# Side-chain replacements in a nanobody directed at molybdopterin-guanine dinucleotide biosynthesis protein A

Target, molybdopterin-guanine dinucleotide biosynthesis protein A from the Terrabacteria group: MKNIEAVVLAAGYSSRAGAFKPGLDLGGKTVIERCLEGMLPLCDRVIVVGGYQIERLYQILAQYPSVEIVLNRRYVEGMFSSVKVGMSQAKAERILFTPGDHPLISQEVCRSLLRVDGDIVIPTFNGRKGHPVLLTRQIAQEILLENDDSNLRDYIQKKGYQTLAVTDEGILIDLDTKEDYQRIVERVRLTRGRG

Starting nanobody, numbered sequentially and not by an antibody scheme: QVQLQESGGGLVQAGGSLRLSCAASGTISRVAVSGWYRQAPGKERELVAGIDDDGYTHYADSVKGRFTISRDNAKNTVYLQMNSLKPEDTAVYYCAVVVYSPRDENDLDSYWGQGTQVTVSS

Modelled complex:
């Protein structure tokens, strides 16, 4: 038993990408599949919080037995409602947390995070904070007790955290716009095409 | 709807003990987490202790080793045993309970008690 879980947010609609973002293709796998790739081998299970078009997440992720999809019906209320839904399902002592629009999370970054002993551990690249964030079970339970009008960033800032410097810029890369998608598609194609 | 009734507060001398109770009534769904908060005059409300549905507990550093949170699921009651009380523990103590909504197993509803005064004299 690894006593490690992941919480991944995939509940919202992003008009800036112009499509169902988790389902966009990145070199033969979807954005959400790419996001999970580095975490799946390390986790006892991966909790994906869905909302907008959740049926498509079920279709995409059916092949992964360790993935559990949880519906947040209140996803239009903002990201923190999805954070709370995901944290309510997590039971492992260590939790990797990320929005599902970060397709370049490497297994090696996740392993490095898991070697750090801290309540909240955030990877940095050239001083910039990225994902995934490592949380303890205690932190997940404290988040559930936070006021619904709060947000995760403010909670983390108030609580305090450790950083872990990494050399992988993938921790900073999210898919927000069509231009982001095109750039990330080309990056994945060049990397996977060599293999 | 859920109503929370706190009891067990009062005046106690330093070094003494109190046991707070928070009884939940009404339509009670599965509890995700319960906690005790406190607020002293002129200070922000702070989390004192929490307990989840598996019995996992956590405590503020200022109360570790002196306070114990527990839950009796059959009675829908959360307890805070407070030992070795200090004057700085003087505050209004609030119970908080987060439940899964009865209509949607993934929705969370939060409930708060009205608070019970704990006063620790030297």
């Amino acid at each position: 038993m690894k006593n490690i879980e992941a919480v991944v947010l995939a509940a919202g609609y992003s008009s800036r990408a112009g499509a169902f973002k988790p389902g966009l293709d990145l070199g033969g796998k979807t954005v959400i599949e790419r996001c999970l790739e580095g975490m799946l081998p390390l986790c006892d299970r991966v909790i994906v919080v869905g909302g907008y078009q959740i049926e498509r997440l079920y279709q995409i992720l059916a092949q992964y037995p360790s993935v559990e999809i949880v519906l947040n019906r209140r996803y239009v209320e903002g990201m923190f409602s999805s954070v709370k839904v995901g944290m309510s399902q997590a039971k492992a002592e260590r939790i990797l947390f990320t929005p599902g629009d970060h397709p370049l999370i490497s297994q090696e970054v996740c392993r490095s995070l898991l070697r750090v002993d801290g309540d909240i551990v955030i990877p940095t690249f050239n001083g910039r904070k990225g994902h995934p964030v490592l949380l303890t079970r205690q932190i997940a339970q404290e988040i559930l007790l936070e006021n619904d009008d709060s947000n995760l960033r403010d909670y983390i800032q108030k609580k305090g955290y450790q950083t872990l410097a990494v050399t992988d810029e993938g921790i900073l890369i999210d898919l927000d716009t069509k231009e982001d998608y095109q750039r990330i598609v080309e990056r994945v194609r060049l990397t996977r095409g060599r293999g | 709807q859920v109503q929370l009734q706190e009891s067990g507060g009062g005046l106690v001398q330093a070094g003494g003990s109190l046991r707070l109770s928070c009884a939940a009534s009404g339509t009670i769904s599965r509890v995700a987490v319960s906690g005790w908060y406190r607020q002293a005059p002129g200070k922000e409300r702070e989390l004192v202790a929490g307990i989840d549905d598996d019995g996992y507990t956590h405590y503020a550093d200022s109360v570790k080793g002196r306070f114990t949170i527990s839950r009796d699921n059959a009675k829908n009651t959360v307890y805070l045993q407070m030992n070795s009380l200090k004057p700085e523990d003087t505050a209004v103590y609030y119970c908080a309970v987060v439940v899964y909504s009865p209509r949607d197993e993934n929705d969370l509803d939060s409930y708060w008690g009205q608070g019970t005064q704990v006063t620790v004299s030297s």

All structures and binding outcomes described here were predicted by computation, and none was measured.

Mutant 1. Y56E ranked far lower than the starting nanobody, which served as the template. In the binder's CDR2, Y56 had lain against R137 of the target, whereas the mutant could not be placed with confidence. Glutamate might have paired with that arginine, but the result suggested that a broad aromatic surface was worth more here than another negative charge.

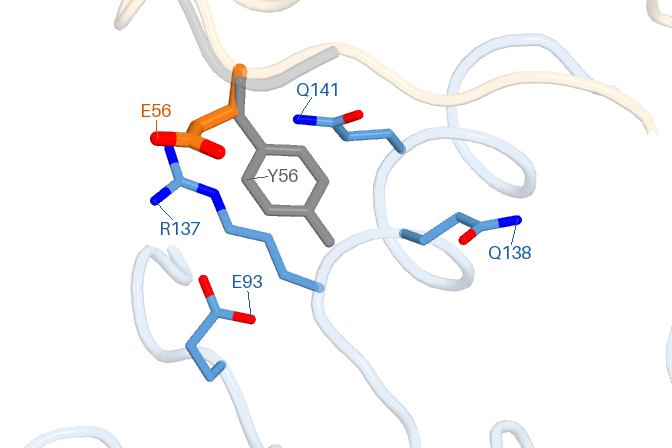
Y56E beside target E93, R137, Q138 and Q141, with the old side chain in gray, the new one in orange and target residues in blue. Here and below, any dashes link polar atoms that lie close in one sampled model; the description keeps to bonds found in a majority of the models.

Mutant 2. D52H brought a large predicted loss. The CDR2 aspartate had formed a salt bridge with target R137 and rested against Q141, both helical residues. No reliable binding geometry emerged with histidine, which is bulkier and mostly neutral and probably could not reproduce the charge pairing.

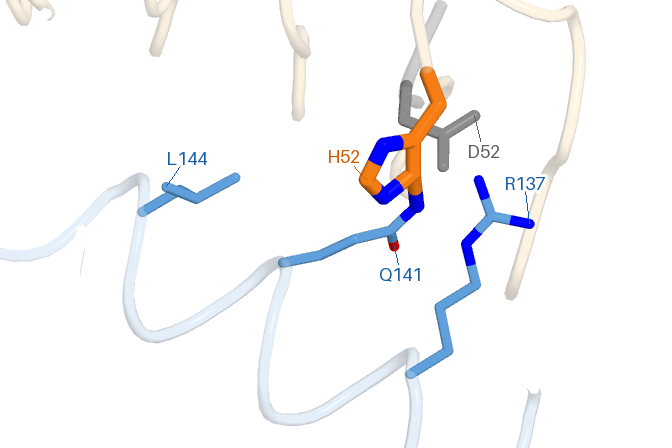
D52H with target R137, Q141 and L144.

Mutant 3. With V33I, the design fell far below the template. V33, in CDR1, had met the hydrophobic side chains of target L144 and L145. Isoleucine is only one methylene larger, yet the modelled complex became uncertain, hinting that this site had little room to spare.

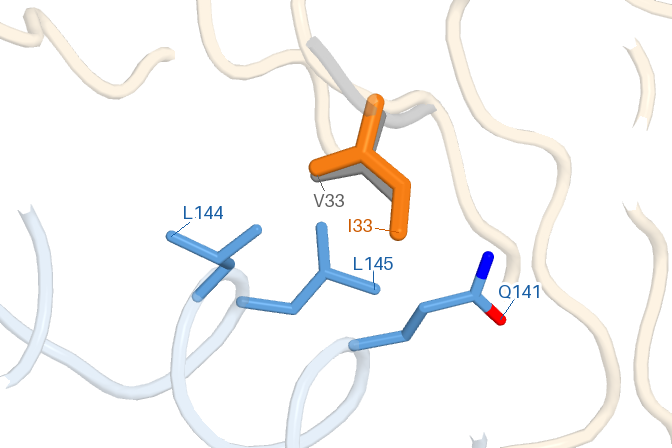
V33I with target Q141, L144 and L145.

Mutant 4. D52N ranked lower. Asparagine stayed against target Q141 but made no salt bridge with R137. Elsewhere, binder Y100 lost its hydrogen bond to the backbone of target S88, and binder D109 gained a salt bridge with target R74. Because the amide nearly matches aspartate in shape, the missing charge was the likeliest cause.

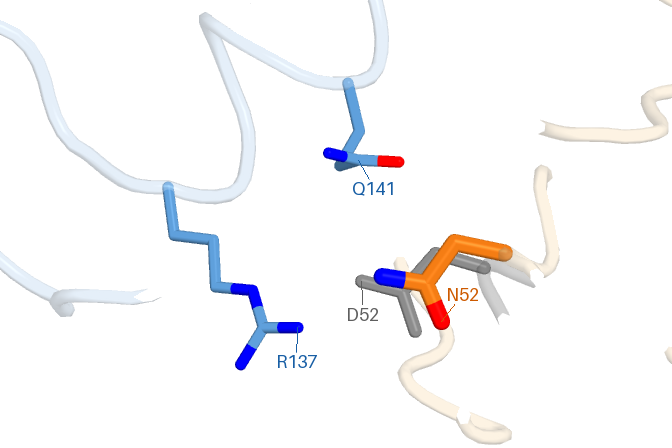
D52N with target R137 and Q141.

Mutant 5. D52G also gave a predicted loss, and its placement on the target was unreliable. Glycine has no side chain to pair with target R137 or lean on Q141. The loss was milder than with histidine, perhaps because an empty space was easier to accommodate than an ill-fitting ring.

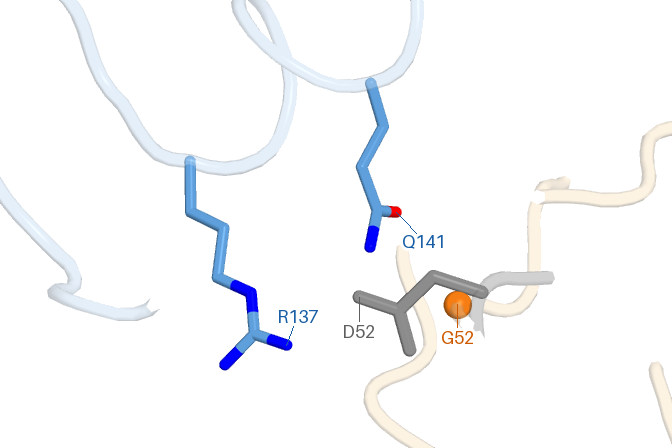
D52G with target R137 and Q141.

Mutant 6. L108S ranked far below the template. This CDR3 leucine had packed against target K84 and S88 while its backbone hydrogen-bonded to target R74. The serine mutant yielded no dependable complex. Since serine retains the same backbone groups, the loss of nonpolar bulk against the helix was the more plausible explanation.

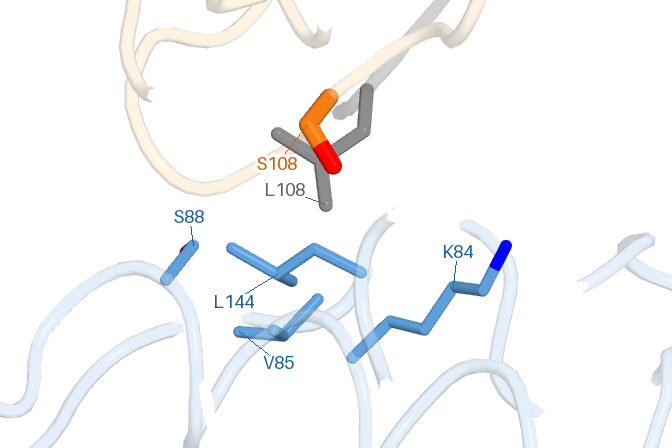
L108S with target K84, V85, S88 and L144.

Mutant 7. For V33F, the predicted loss was large. The valine's fit against target L144 and L145 gave way to a complex that could not be modelled with confidence. Phenylalanine is amply hydrophobic, so this result, like that for isoleucine, pointed to a limit on size.

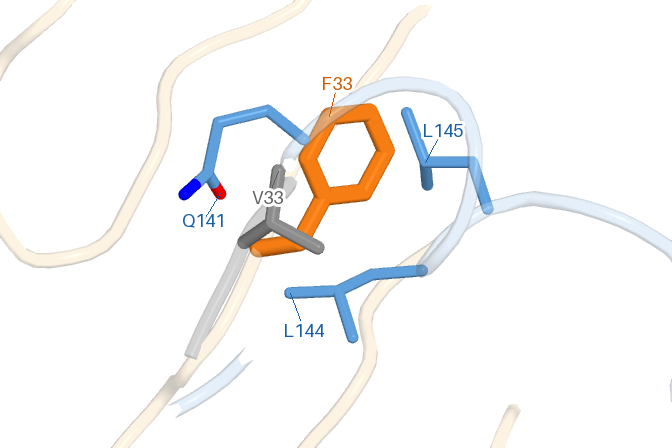
V33F laid onto the earlier design's pose, with target Q141, L144 and L145.

Mutant 8. D53T ranked lower than the template. From CDR2, D53 had made a salt bridge with K91 in a target loop, whereas threonine kept no lasting contact. Binder N106 also came away from target V70. A neutral hydroxyl appeared to be a poor substitute for a carboxylate opposite the lysine.

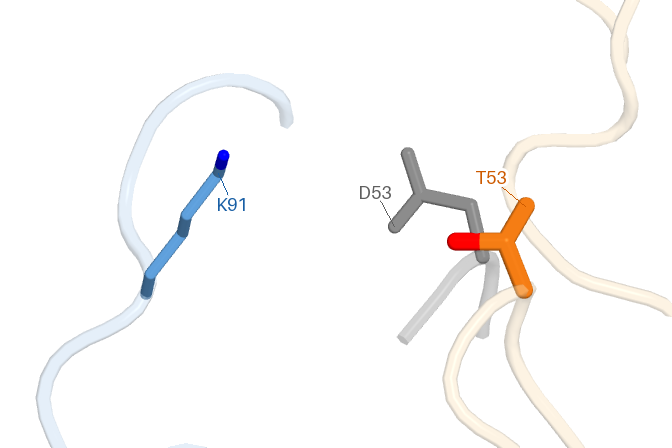
D53T with target K91.

Mutant 9. V99S produced a predicted gain and became the new template. Neither valine nor serine at this CDR3 position touched the target consistently, so the contacts did not explain the improvement. An effect on the shape of the loop was possible but was not demonstrated.

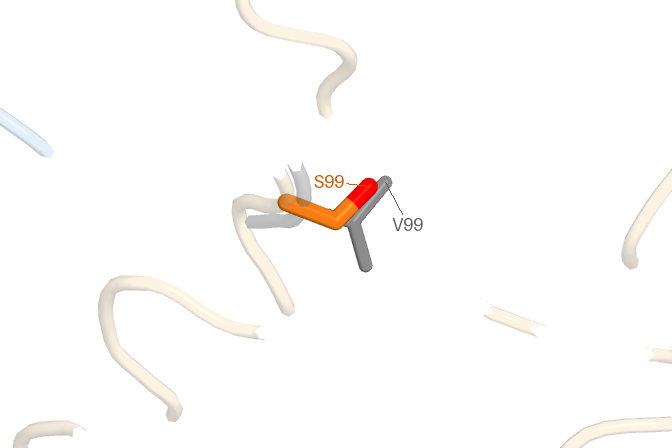
V99S, with no target residue close enough to be drawn.

Mutant 10. A32V ranked higher than the V99S template and was carried forward with that replacement. The CDR1 alanine had made no sustained contact, but valine reached target S88. Its extra methyl groups probably filled space beside the helix, next to the surface already covered by binder L108.

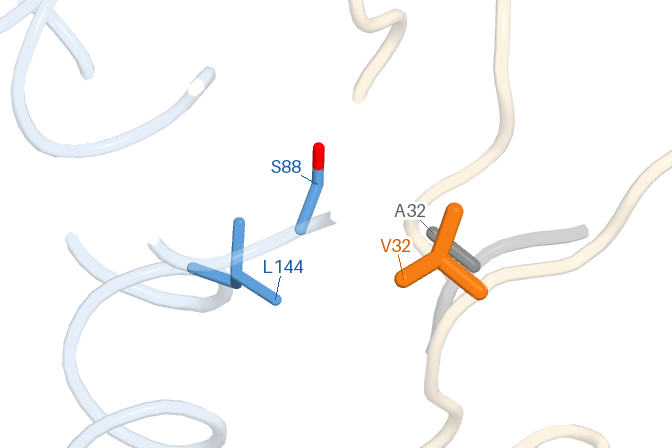
A32V with target S88 and L144.

Mutant 11. D107E caused a large predicted loss relative to the V99S/A32V template. In CDR3, the aspartate had lain against target R74, and the longer glutamate lay against R73 instead. Binder V98 lost contact with target L145 as binder L47 gained it, and binder D109 formed a salt bridge with R74. With charge unchanged, the added length had probably disturbed the seating of the loop.

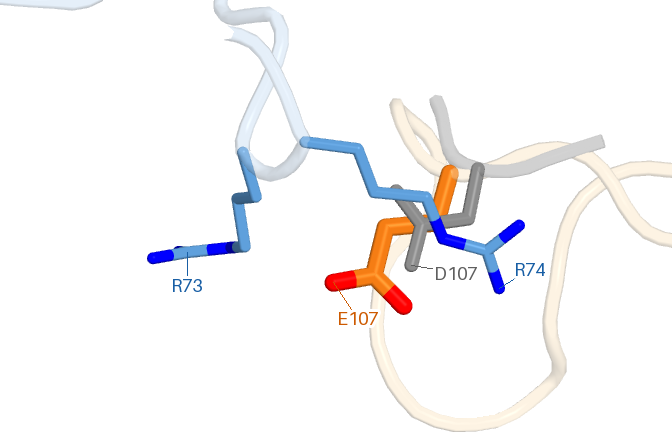
D107E with target R73 and R74.

Mutant 12. Y100S ranked lower. The CDR3 tyrosine had packed against target S88 and hydrogen-bonded to S88, including its backbone, and to Q89. Serine kept the hydroxyl but apparently lacked the reach, and held none of these contacts. Binder N106 newly engaged target V85 and Q89, and binder D109 paired with target R74, without making up the difference.

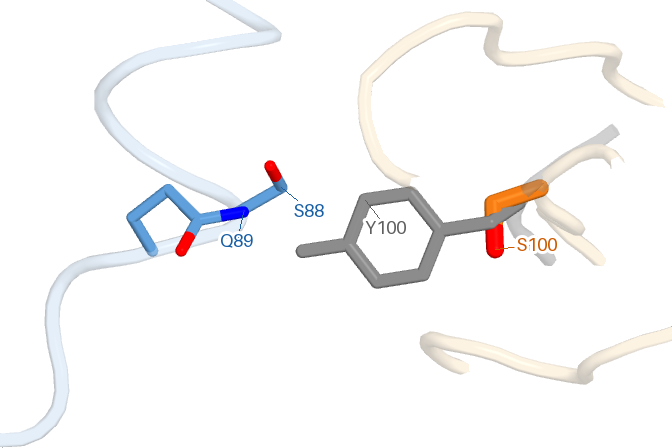
Y100S with target S88 and Q89.

Mutant 13. A large predicted loss followed V33G. In this template, valine lay against target Q141, L144 and L145, whereas glycine only grazed Q141. Binder D52 and H58 lost their hydrogen bonds to Q141, and binder Y56 no longer packed against it. Taken with the larger replacements, this suggested that valine both filled the site and supported the neighbouring CDR2 contacts.

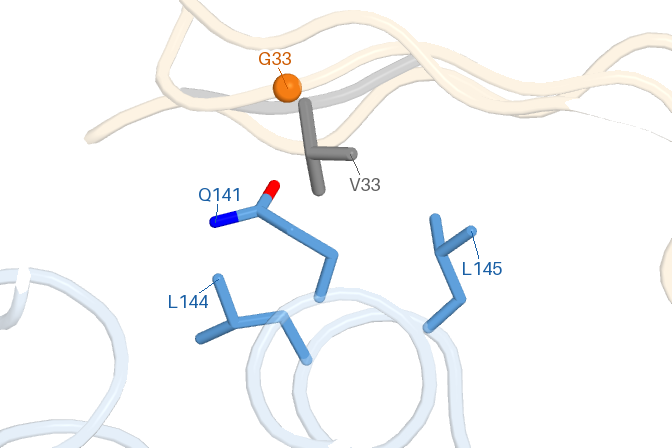
V33G with target Q141, L144 and L145.

Mutant 14. E105P ranked about level with the template and was not retained. Neither residue at this CDR3 position made a persistent contact with the target. The loop seemed to tolerate both the removal of a charge and the backbone restraint of proline, without profiting from the exchange.

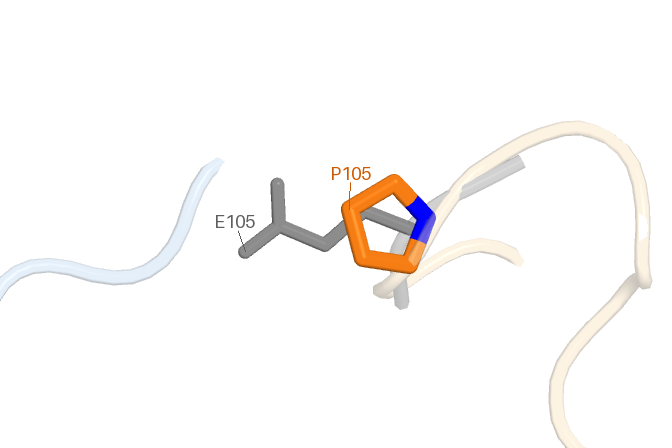
E105P, with no target residue close enough to be drawn.

Mutant 15. D52P ranked far lower. Proline still touched target Q141, but the aspartate's hydrogen bond to it and the salt bridge with target R137 were gone. Binder D54 also lost a salt bridge with target K91, and binder Y56 drew away from Q141. Beyond removing the charge, the rigid ring may have distorted CDR2.

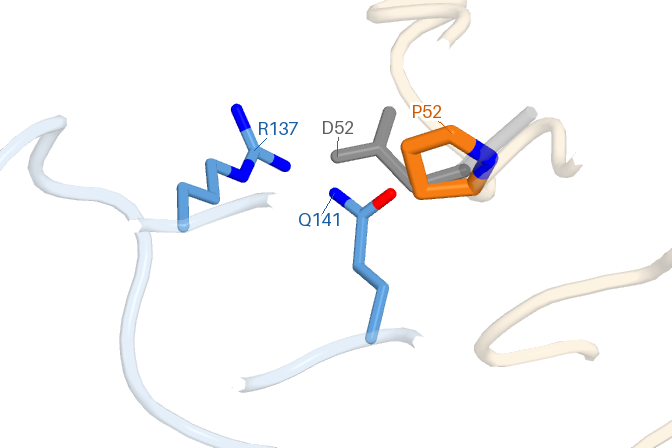
D52P with target R137 and Q141.

Mutant 16. N106L resulted in a predicted loss. The CDR3 asparagine had rested on V70 in a target strand and hydrogen-bonded to the backbone of L71. Leucine preserved only the packing, and a new hydrogen bond from the backbone of binder Y56 to target Q141 did not compensate. The strand's exposed backbone seemed to favor a polar partner.

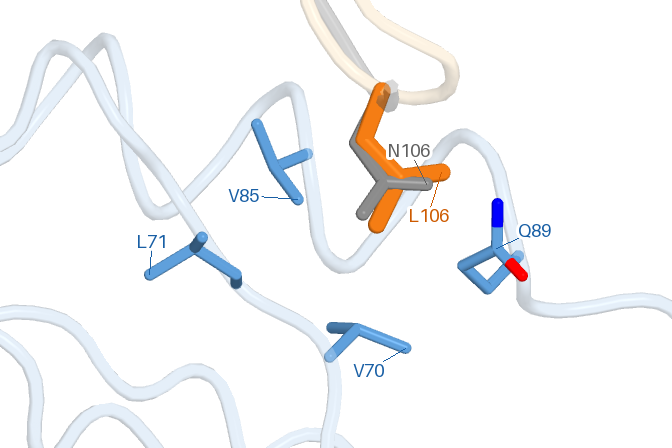
N106L with target V70, L71, V85 and Q89.

Mutant 17. H58F ranked higher and joined V99S/A32V in the template. In CDR2, histidine had packed against target Q138 and Q141 and hydrogen-bonded to Q141. Phenylalanine gave up that bond but covered E142 as well, and binder D54 gained packing against target K91. Hydrogen bonds from binder D52 to target Q141 and from binder Y56 to target E93 also disappeared. Broader coverage of the helix apparently outweighed these polar losses.

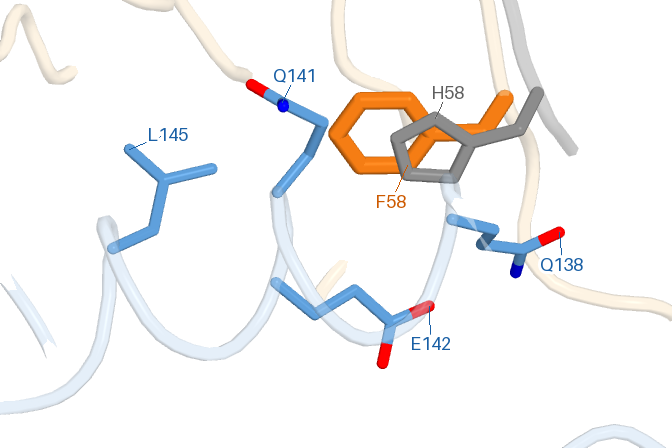
H58F with target Q138, Q141, E142 and L145.

Mutant 18. D52L fell far below the updated template. Leucine packed against target Q141 in place of the aspartate's salt bridge with R137. Binder D53 and D54 both lost their salt bridges with target K91, and D54 its packing there too. A hydrophobic residue at this position thus appeared to unsettle the whole acidic stretch of CDR2.

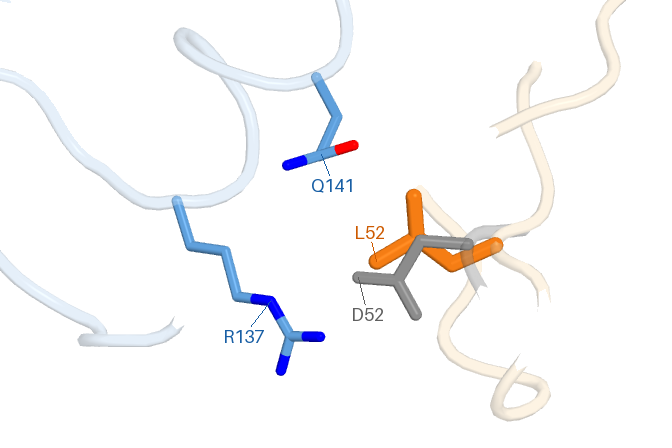
D52L with target R137 and Q141.

The best design overall was A32V/H58F/V99S, which ranked far higher than the starting nanobody and had a confidently predicted interface.

Final nanobody: QVQLQESGGGLVQAGGSLRLSCAASGTISRVVVSGWYRQAPGKERELVAGIDDDGYTFYADSVKGRFTISRDNAKNTVYLQMNSLKPEDTAVYYCAVVSYSPRDENDLDSYWGQGTQVTVSS

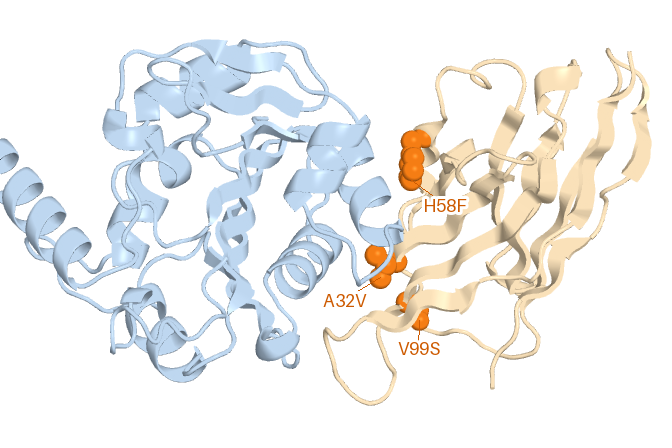
The whole final complex, with the target in pale blue, the binder in pale orange and the side chains that differ from the start as orange spheres.

Against this target, the predictions favored an acidic CDR2 facing R137 and K91. Binder D52, paired with R137, outranked every alternative tried, whether smaller, similar in shape or bulkier. Binder D53 paired with K91, and D54, though never replaced, bridged to both basic residues. Next to them, aromatic side chains were preferred along the target helix from R137 to E142: tyrosine over glutamate at binder position 56, and phenylalanine over histidine at 58.

Target L144 and L145 called for a closely sized hydrophobic partner. Valine at binder position 33 ranked far above both larger and smaller residues, with the untested Y37 and V98 of the binder also lying against L145. Around target S88, the predictions favored enough bulk to reach the helix, supplied by binder V32, Y100 and L108. Further along CDR3, they favored asparagine at 106 for the backbone of target L71 and the short aspartate at 107 for target R74, while the unaltered binder D104 paired with target R73. Serine was preferred to valine at binder position 99 for reasons the contacts did not reveal.

The changes to avoid, on these predictions, were neutralizing binder D52 or D53, resizing V33, lengthening D107, making N106 nonpolar, and trading Y56, Y100 or L108 for a smaller polar residue.